Engineer: How does an antibody grip a helical surface where exposed methionine and leucine lie among polar and charged side chains? It has to cover the greasy patches while giving partners to the polar groups it takes out of water. Our target is a DUF1657 domain-containing protein from Clostridium, and the binder is an antibody Fv, numbered sequentially along each chain.

Target: MPTGTKLETALASAKGLAADMKTFSLDTDNEQAKQMFNQLASTMDGVEQSLQSRLDFVKQQEPQYNK

Starting design: VH: EVQLVESGGGLVQPGGSLRLSCAASGFTLKYFMMNWVRQAPGKGLEWVGQIVSASLDGTTHYAESVKGRFTISRDDSKNSLYLQMNSLKTEDTAVYYCARIEFLGFLFRDYWGQGTTVTVSS VL: DIVMTQTPLSLSVTPGQPASISCKSSQSLLNLLGINVLNWVLQKPGQSPQRLIYEASNRDSGVPDRFSGSGSGTDFTLKISRVEAEDVGVYYCMQLLLPYTFGQGTKLEIK

Computed backbone of the complex, before any changes:
Amino acid sequence: MPTGTKLETALASAKGLAADMKTFSLDTDNEQAKQMFNQLASTMDGVEQSLQSRLDFVKQQEPQYNK
Amino acid sequence: EVQLVESGGGLVQPGGSLRLSCAASGFTLKYFMMNWVRQAPGKGLEWVGQIVSASLDGTTHYAESVKGRFTISRDDSKNSLYLQMNSLKTEDTAVYYCARIEFLGFLFRDYWGQGTTVTVSS
Amino acid sequence: DIVMTQTPLSLSVTPGQPASISCKSSQSLLNLLGINVLNWVLQKPGQSPQRLIYEASNRDSGVPDRFSGSGSGTDFTLKISRVEAEDVGVYYCMQLLLPYTFGQGTKLEIK
């Protein structure tokens, strides 16, 4: 089971990927690529939700996590 | 468990308007691409349109057959997806499904609602 | 729009025999990541559609291994090695390059 800190790191990476896909979409003139990057960004948002939900569960279940 | 429940179907005259709703549970709708797909009586499936996640300002895409007449939106506070249908035609008669359809299929499952029926008739 | 052409449109199969469905697209479904964005979808009688195969060849969770998908680019095939009564329904290929499009569907029946 990843620690809360590792989950927070993974969450930050997923947010970064989502932002990168959006930036790539804005930077390309190729319409097919633009649509693909928008879809990838949406997919990364879904991953972000899953990681956030897991982080919330870990924090709720083990509030004395510091031990 | 993920569930999608469509509502708002009914009988409407050509040229009329109708708004369909899709209530999502088991996931937070705004983080996912959401689709509307329709099926005319005795016919195949036809994709209607898509709205991307809220972080992309709700960018939408539509099939050419409905572009300019149909609008997809969502209400994050109600975890619900909508399809506003204007200038309805008899060829819009169909069962309408809302669906979470994943672009990268290994990451997420697809989910479909049970559908709501729209009949456009004089 | 990418046109998806399925053949046959109707298929009547003796239980235990194989079935094969072809799907051809009017342009390549290989995206910029090198992924064939082609799904196979089954609609059983009276039910909503369900995904069987994603990315041309990957079985979805819970799909029996008698189902297999193959192909790349513009030519795709779904095979059922031994048809069972529960396999009846309409099979669609679906491409996921926007705007999404479906094939016409192939109705599978038991004879």

Analyst: All structures and outcomes here are computed, with no experimental support. At the start, the heavy-chain loops lie mainly along target Q39 to Q49, while the light-chain loops cover target Q35 to L40. Each variant builds on the working design and replaces it only if predicted to be better.

Engineer: Is heavy-chain Q50S+L107S favourable or unfavourable for binding?

Analyst: Strongly unfavourable, by prediction. Heavy-chain Q50 in CDR-H2 only grazes target Q39, and L107 in CDR-H3 grazes target T43 and M44, yet the variant has no reliable placement. Such light contacts don't explain the loss; the larger side chains may support the loops.

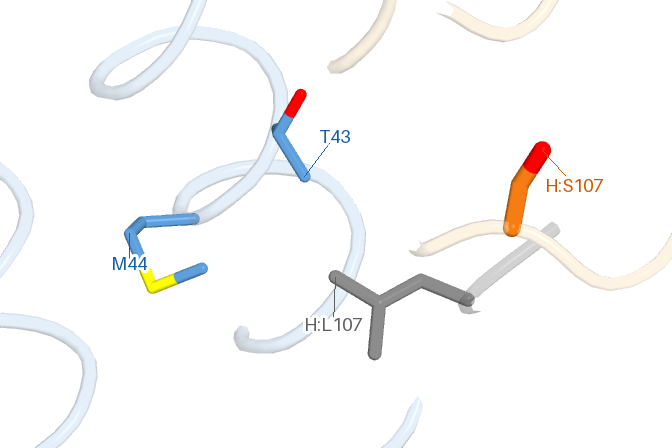
Heavy-chain L107S is overlaid on the earlier pose, with the old side chain gray, the new one orange and target T43 and M44 blue. Only one of the repeated predictions is pictured each time, with dashes for its possible hydrogen bonds; the text counts only contacts that most of the models share.

Engineer: Does heavy-chain S55N + light-chain L32R improve recognition of the target?

Analyst: No, predicted recognition worsens. Heavy-chain S55 in CDR-H2 hydrogen-bonds to target D45, and light-chain L32 in CDR-L1 rests against target M36. The new contacts are uncertain. Arginine may suit a greasy methionine poorly, though asparagine could also disturb the hydrogen bond.

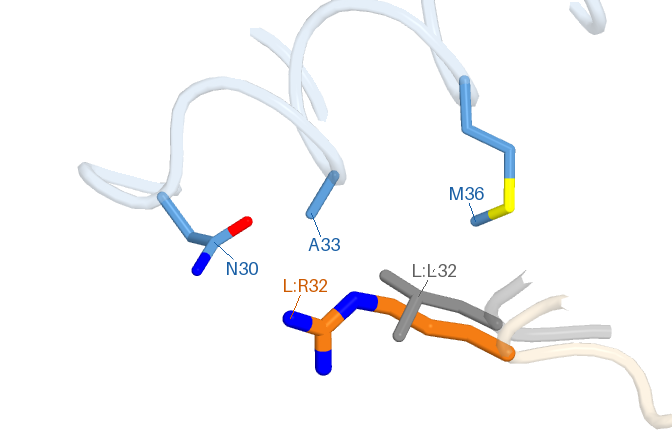
Light-chain L32R is shown with target N30, A33 and M36.

Engineer: Would heavy-chain F32N+Q50H make binding worse or better?

Analyst: Worse, the predictions say. Heavy-chain F32 in CDR-H1 lies over target G46, where the lack of a side chain lets a ring approach the helix. Asparagine probably covers that spot less well, but no dependable pose emerges, and the histidine may share the blame.

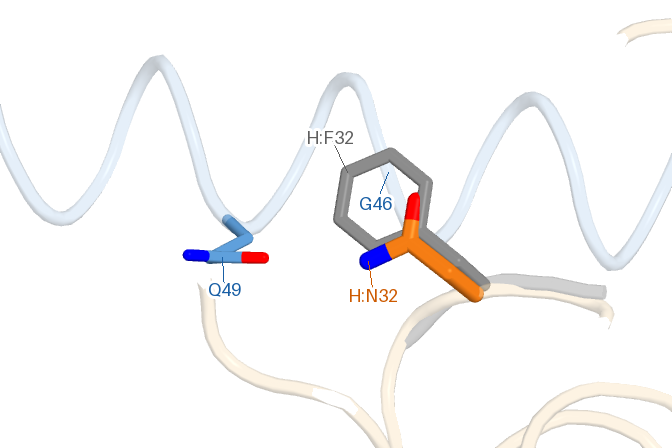
Heavy-chain F32N is overlaid on the earlier pose beside target G46 and Q49.

Engineer: Is heavy-chain S53N+S55A favourable?

Analyst: It is predicted to be unfavourable. Both CDR-H2 serines hydrogen-bond to target D45, and heavy-chain S53 also bonds to target S42. Alanine has no hydroxyl and asparagine reaches farther, so the pair plausibly disrupts this network, although the variant's position is unresolved.

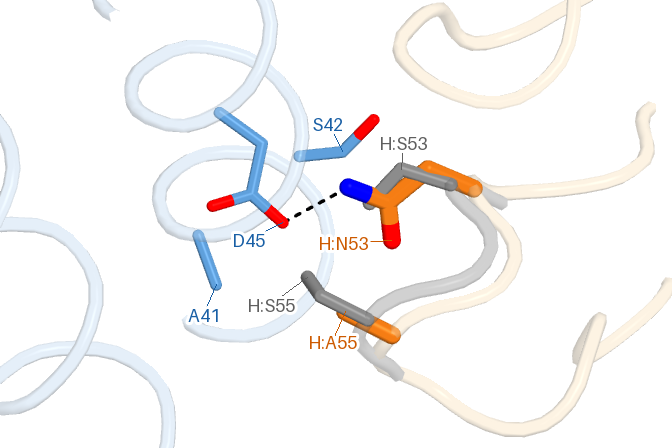
Heavy-chain S53N+S55A is shown with target A41, S42 and D45.

Engineer: Does heavy-chain A54K + light-chain L97Y improve recognition?

Analyst: Yes, predicted recognition improves greatly, and this becomes the working design. Neither old residue has a steady target contact. Now heavy-chain K54 in CDR-H2 forms a salt bridge with target E48, and light-chain Y97 in CDR-L3 leans on target Q32.

The pose also shifts: heavy-chain Y31 meets target E48, while heavy-chain F32 and the backbone of T28 engage target Q49. A complementary charge and a broad ring seem to secure opposite ends of the site, but neither change can take the credit alone.

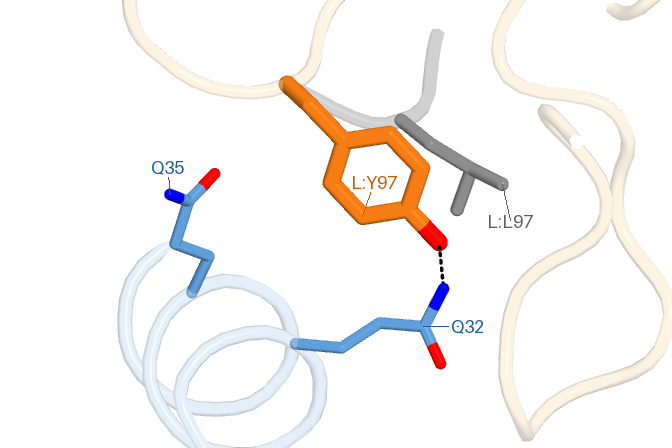
Light-chain L97Y is shown with target Q32 and Q35.

Engineer: Would heavy-chain Y31L+D57E make this design worse or better?

Analyst: Much worse, as modelled. Heavy-chain Y31 in CDR-H1 spans target D45, E48 and Q49 and makes a backbone hydrogen bond with target G46; leucine keeps only the D45 and Q49 contacts. In CDR-H2, heavy-chain D57 has a salt bridge to target K22, which glutamate merely brushes, suggesting that geometry matters as well as charge. Heavy-chain S53 also lets go of target S42.

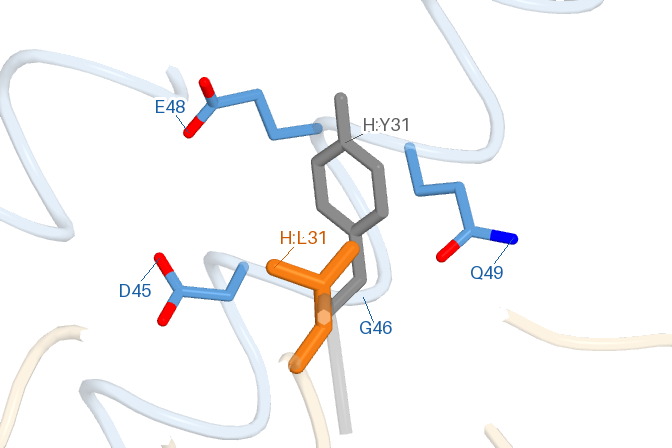
Heavy-chain Y31L is shown with target D45, G46, E48 and Q49.

Engineer: Is heavy-chain F27Y+S53Y favourable or unfavourable?

Analyst: The prediction is very unfavourable. Either ring at heavy-chain 27 only skims target Q49. Heavy-chain Y53, however, loses the serine's hydrogen bonds to target S42 and D45. The ring is probably too bulky for that close approach, and new contacts elsewhere don't compensate.

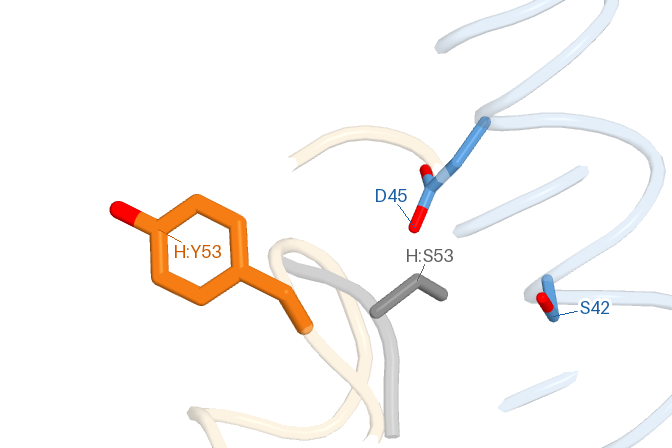
Heavy-chain S53Y is shown with target S42 and D45.

Engineer: Does heavy-chain S53T+S55K give better recognition?

Analyst: No, computed recognition falls sharply. Both serines that bond to target D45 are replaced, and no trustworthy pose remains. Threonine keeps a hydroxyl and lysine offers an opposite charge, but their extra bulk may prevent the close fit.

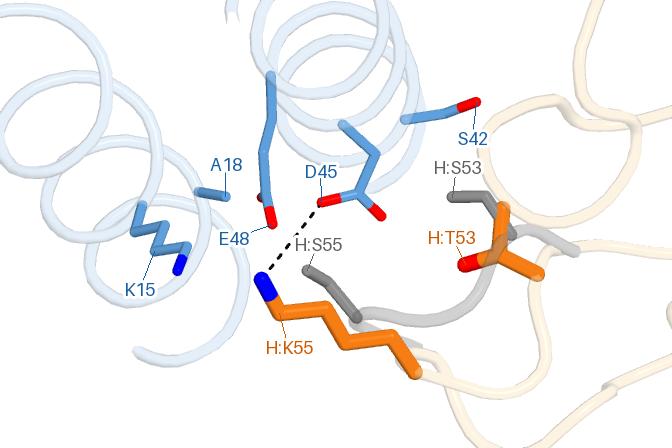
Heavy-chain S53T+S55K is shown with target K15, A18, S42, D45 and E48.

Engineer: Would binding be worse or better with heavy-chain K54V + light-chain L32I?

Analyst: It is expected to be far worse. Valine cannot form the salt bridge to target E48, and heavy-chain Y31 loses that residue too. Light-chain 32 trades target A33 and M36 for M44, while light-chain L33 leaves target L40. Both the charge pairing and the hydrophobic cover are disturbed, so either could be responsible.

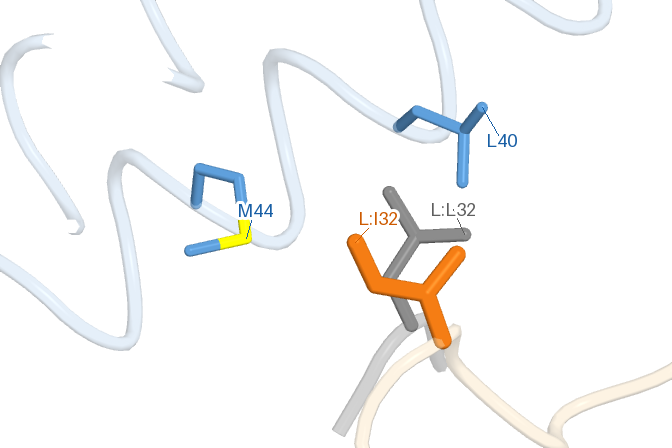
Light-chain L32I is shown with target L40 and M44, the old binder overlaid on the new pose.

Engineer: Is heavy-chain Y31K + light-chain Y97N favourable for binding?

Analyst: It is predicted to be highly unfavourable. The heavy-chain ring covers target D45, E48 and Q49, and the light-chain ring covers target Q32. Without them the binder cannot be placed with confidence. Broad aromatic surface may matter more here than another positive charge near the acids.

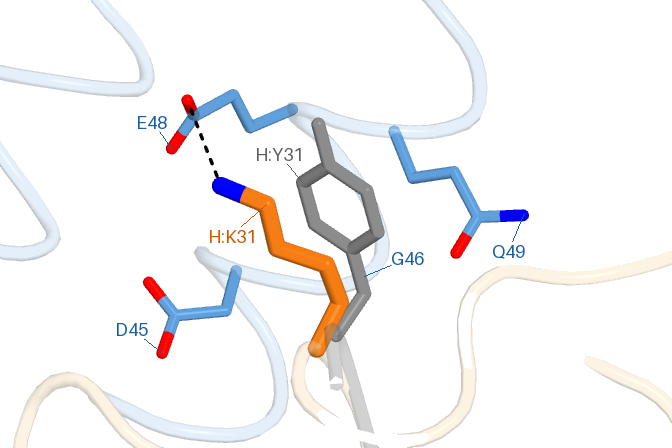
Heavy-chain Y31K is shown with target D45, G46, E48 and Q49.

Engineer: Does light-chain N31E+L98T improve recognition?

Analyst: No, modelled recognition declines. Light-chain E31 in CDR-L1 makes fuller contact with target M36 than asparagine does. In CDR-L3, T98 keeps the backbone hydrogen bond to target Q35 but loses leucine's packing there. Heavy-chain F103 also leaves target L40, and light-chain L96 loses its backbone bond to target Q39. Those losses apparently outweigh the gains.

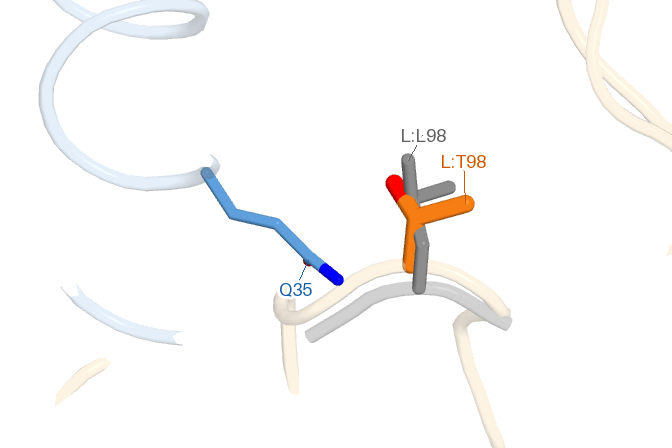
Light-chain L98T is shown with target Q35.

Engineer: Would heavy-chain Y31D + light-chain Y100M be worse or better?

Analyst: Far worse, by prediction, with no clear binding pose. Aspartate replaces a ring with negative charge beside target D45 and E48, so repulsion is plausible. Light-chain Y100 in CDR-L3 only brushes target Q39 in the working design, though it may have a structural role.

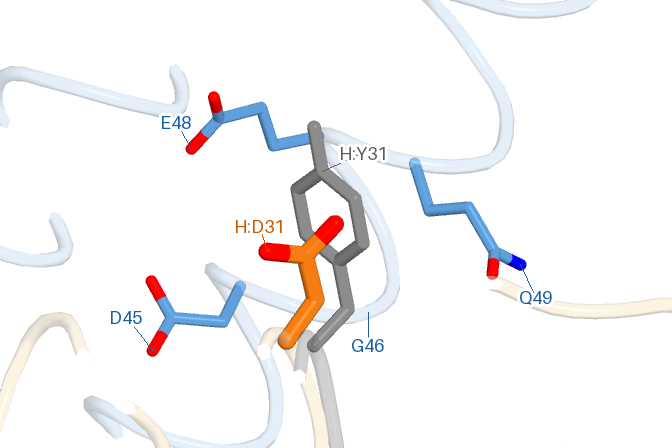
Heavy-chain Y31D is overlaid on the earlier pose beside target D45, G46, E48 and Q49.

Engineer: Is heavy-chain K54G+F103E favourable or unfavourable?

Analyst: Strongly unfavourable in the predictions. Glycine gives up the salt bridge to target E48. In CDR-H3, heavy-chain F103 lies against target Q39 and L40; glutamate hydrogen-bonds to target Q35 and Q39 but abandons the leucine. Heavy-chain Y31 and F32 also lose their hold on target G46. The added hydrogen bonds seem a poor exchange for these contacts.

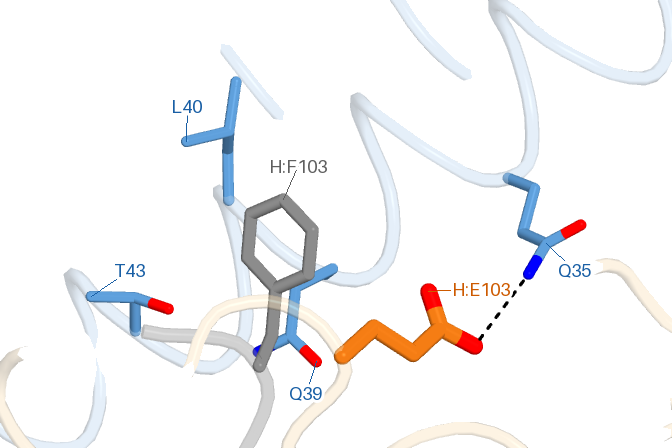
Heavy-chain F103E is shown with target Q35, Q39, L40 and T43.

Engineer: Does recognition improve with heavy-chain Y31T+F32N?

Analyst: No, it is predicted to worsen greatly. These neighbouring CDR-H1 rings together cover target D45, G46, E48 and Q49. The variant's contacts are uncertain, but small polar side chains probably cannot supply the same surface.

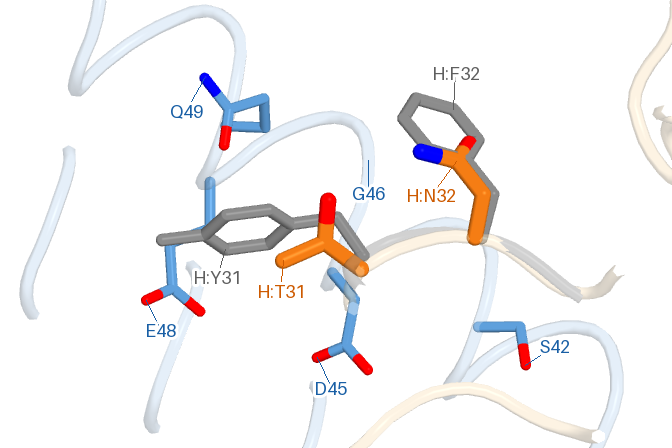
Heavy-chain Y31T+F32N is shown with target S42, D45, G46, E48 and Q49.

Engineer: Would heavy-chain F108Y + light-chain Y100H make binding worse or better?

Analyst: Much worse, as computed. Heavy-chain F108 in CDR-H3 sits against target G46 and V47. Tyrosine hydrogen-bonds to their backbone but loses the packing against the valine, and burying its hydroxyl may be costly. Light-chain H100 loses even the faint contact with target Q39, so that change may contribute too.

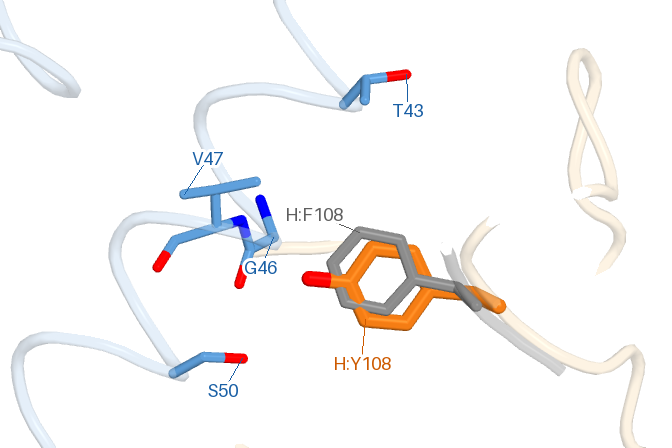
Heavy-chain F108Y is shown with target T43, G46, V47 and S50.

Engineer: Is heavy-chain M33D+V52M favourable or unfavourable?

Analyst: Favourable, by prediction, and both changes join the working design. Heavy-chain M33 in CDR-H1 meets target S42 through packing and a backbone hydrogen bond; aspartate bonds through its side chain, a natural acceptor for a serine hydroxyl. Heavy-chain M52 in CDR-H2 just reaches target N38, where valine has no steady contact. Packing against target Q35 passes from light-chain L98 to Y97. The new hydrogen bond may help, but its effect isn't isolated.

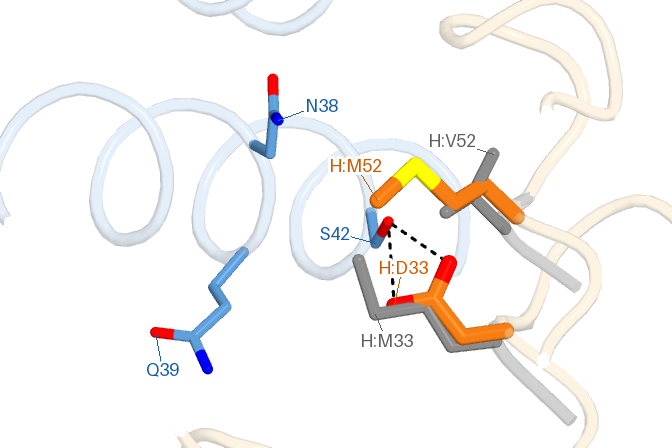
Heavy-chain M33D+V52M is shown with target N38, Q39 and S42.

Engineer: Does heavy-chain F32Y + light-chain L33N improve recognition?

Analyst: No, predicted recognition worsens. Heavy-chain Y32 keeps the ring's contacts and adds a hydrogen bond to target Q49. But light-chain L33 in CDR-L1 covers target M36 and L40, whereas asparagine scarcely reaches M36, and heavy-chain F103 loses target L40 as well. Uncovering that hydrophobic patch is the likelier cost.

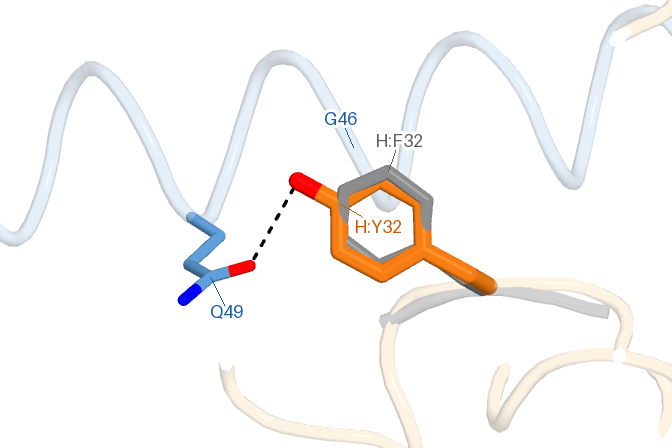
Heavy-chain F32Y is shown with target G46 and Q49.

Engineer: Which design comes out best overall?

Analyst: The one carrying heavy-chain M33D+V52M+A54K and light-chain L97Y. It is predicted to bind far better than the start, with a confidently modelled interface.

Final design: VH: EVQLVESGGGLVQPGGSLRLSCAASGFTLKYFDMNWVRQAPGKGLEWVGQIMSKSLDGTTHYAESVKGRFTISRDDSKNSLYLQMNSLKTEDTAVYYCARIEFLGFLFRDYWGQGTTVTVSS VL: DIVMTQTPLSLSVTPGQPASISCKSSQSLLNLLGINVLNWVLQKPGQSPQRLIYEASNRDSGVPDRFSGSGSGTDFTLKISRVEAEDVGVYYCMQLYLPYTFGQGTKLEIK

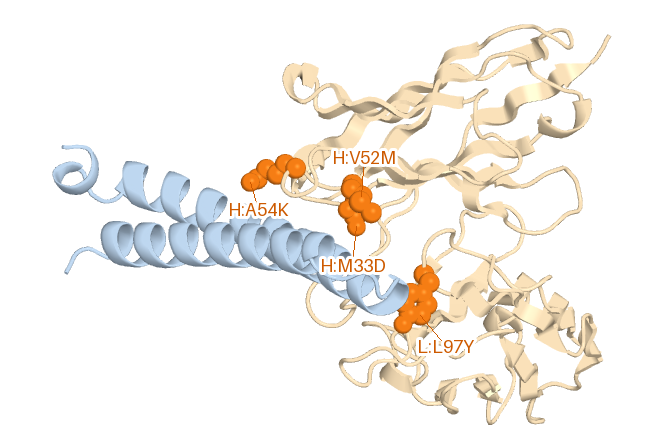
The final complex shows the target in pale blue, the binder in pale orange and the side chains that differ from the start as orange spheres.

Engineer: So what does this target want from a binder?

Analyst: The predictions favour aromatic cover from target D45 to Q49, supplied by heavy-chain Y31, F32 and F108. Beside it, they favour short hydrogen-bonding side chains: heavy-chain S53 and S55 for target D45, and heavy-chain D33 and S53 for target S42. Matched charges flank these, heavy-chain K54 with target E48 and heavy-chain D57 with target K22, while heavy-chain L56 rests against target K22, N38 and A41.

Farther along, they favour hydrophobic cover for target M36 and L40 from light-chain L32 and L33 and heavy-chain F103, with the ring of light-chain Y97 over target Q32 and Q35.

They disfavour enlarging the CDR-H2 serines, shrinking the CDR-H1 rings, removing the salt bridges, or trading hydrophobic packing for extra hydrogen bonds. Because the changes come in pairs, each preference at a single position remains an inference.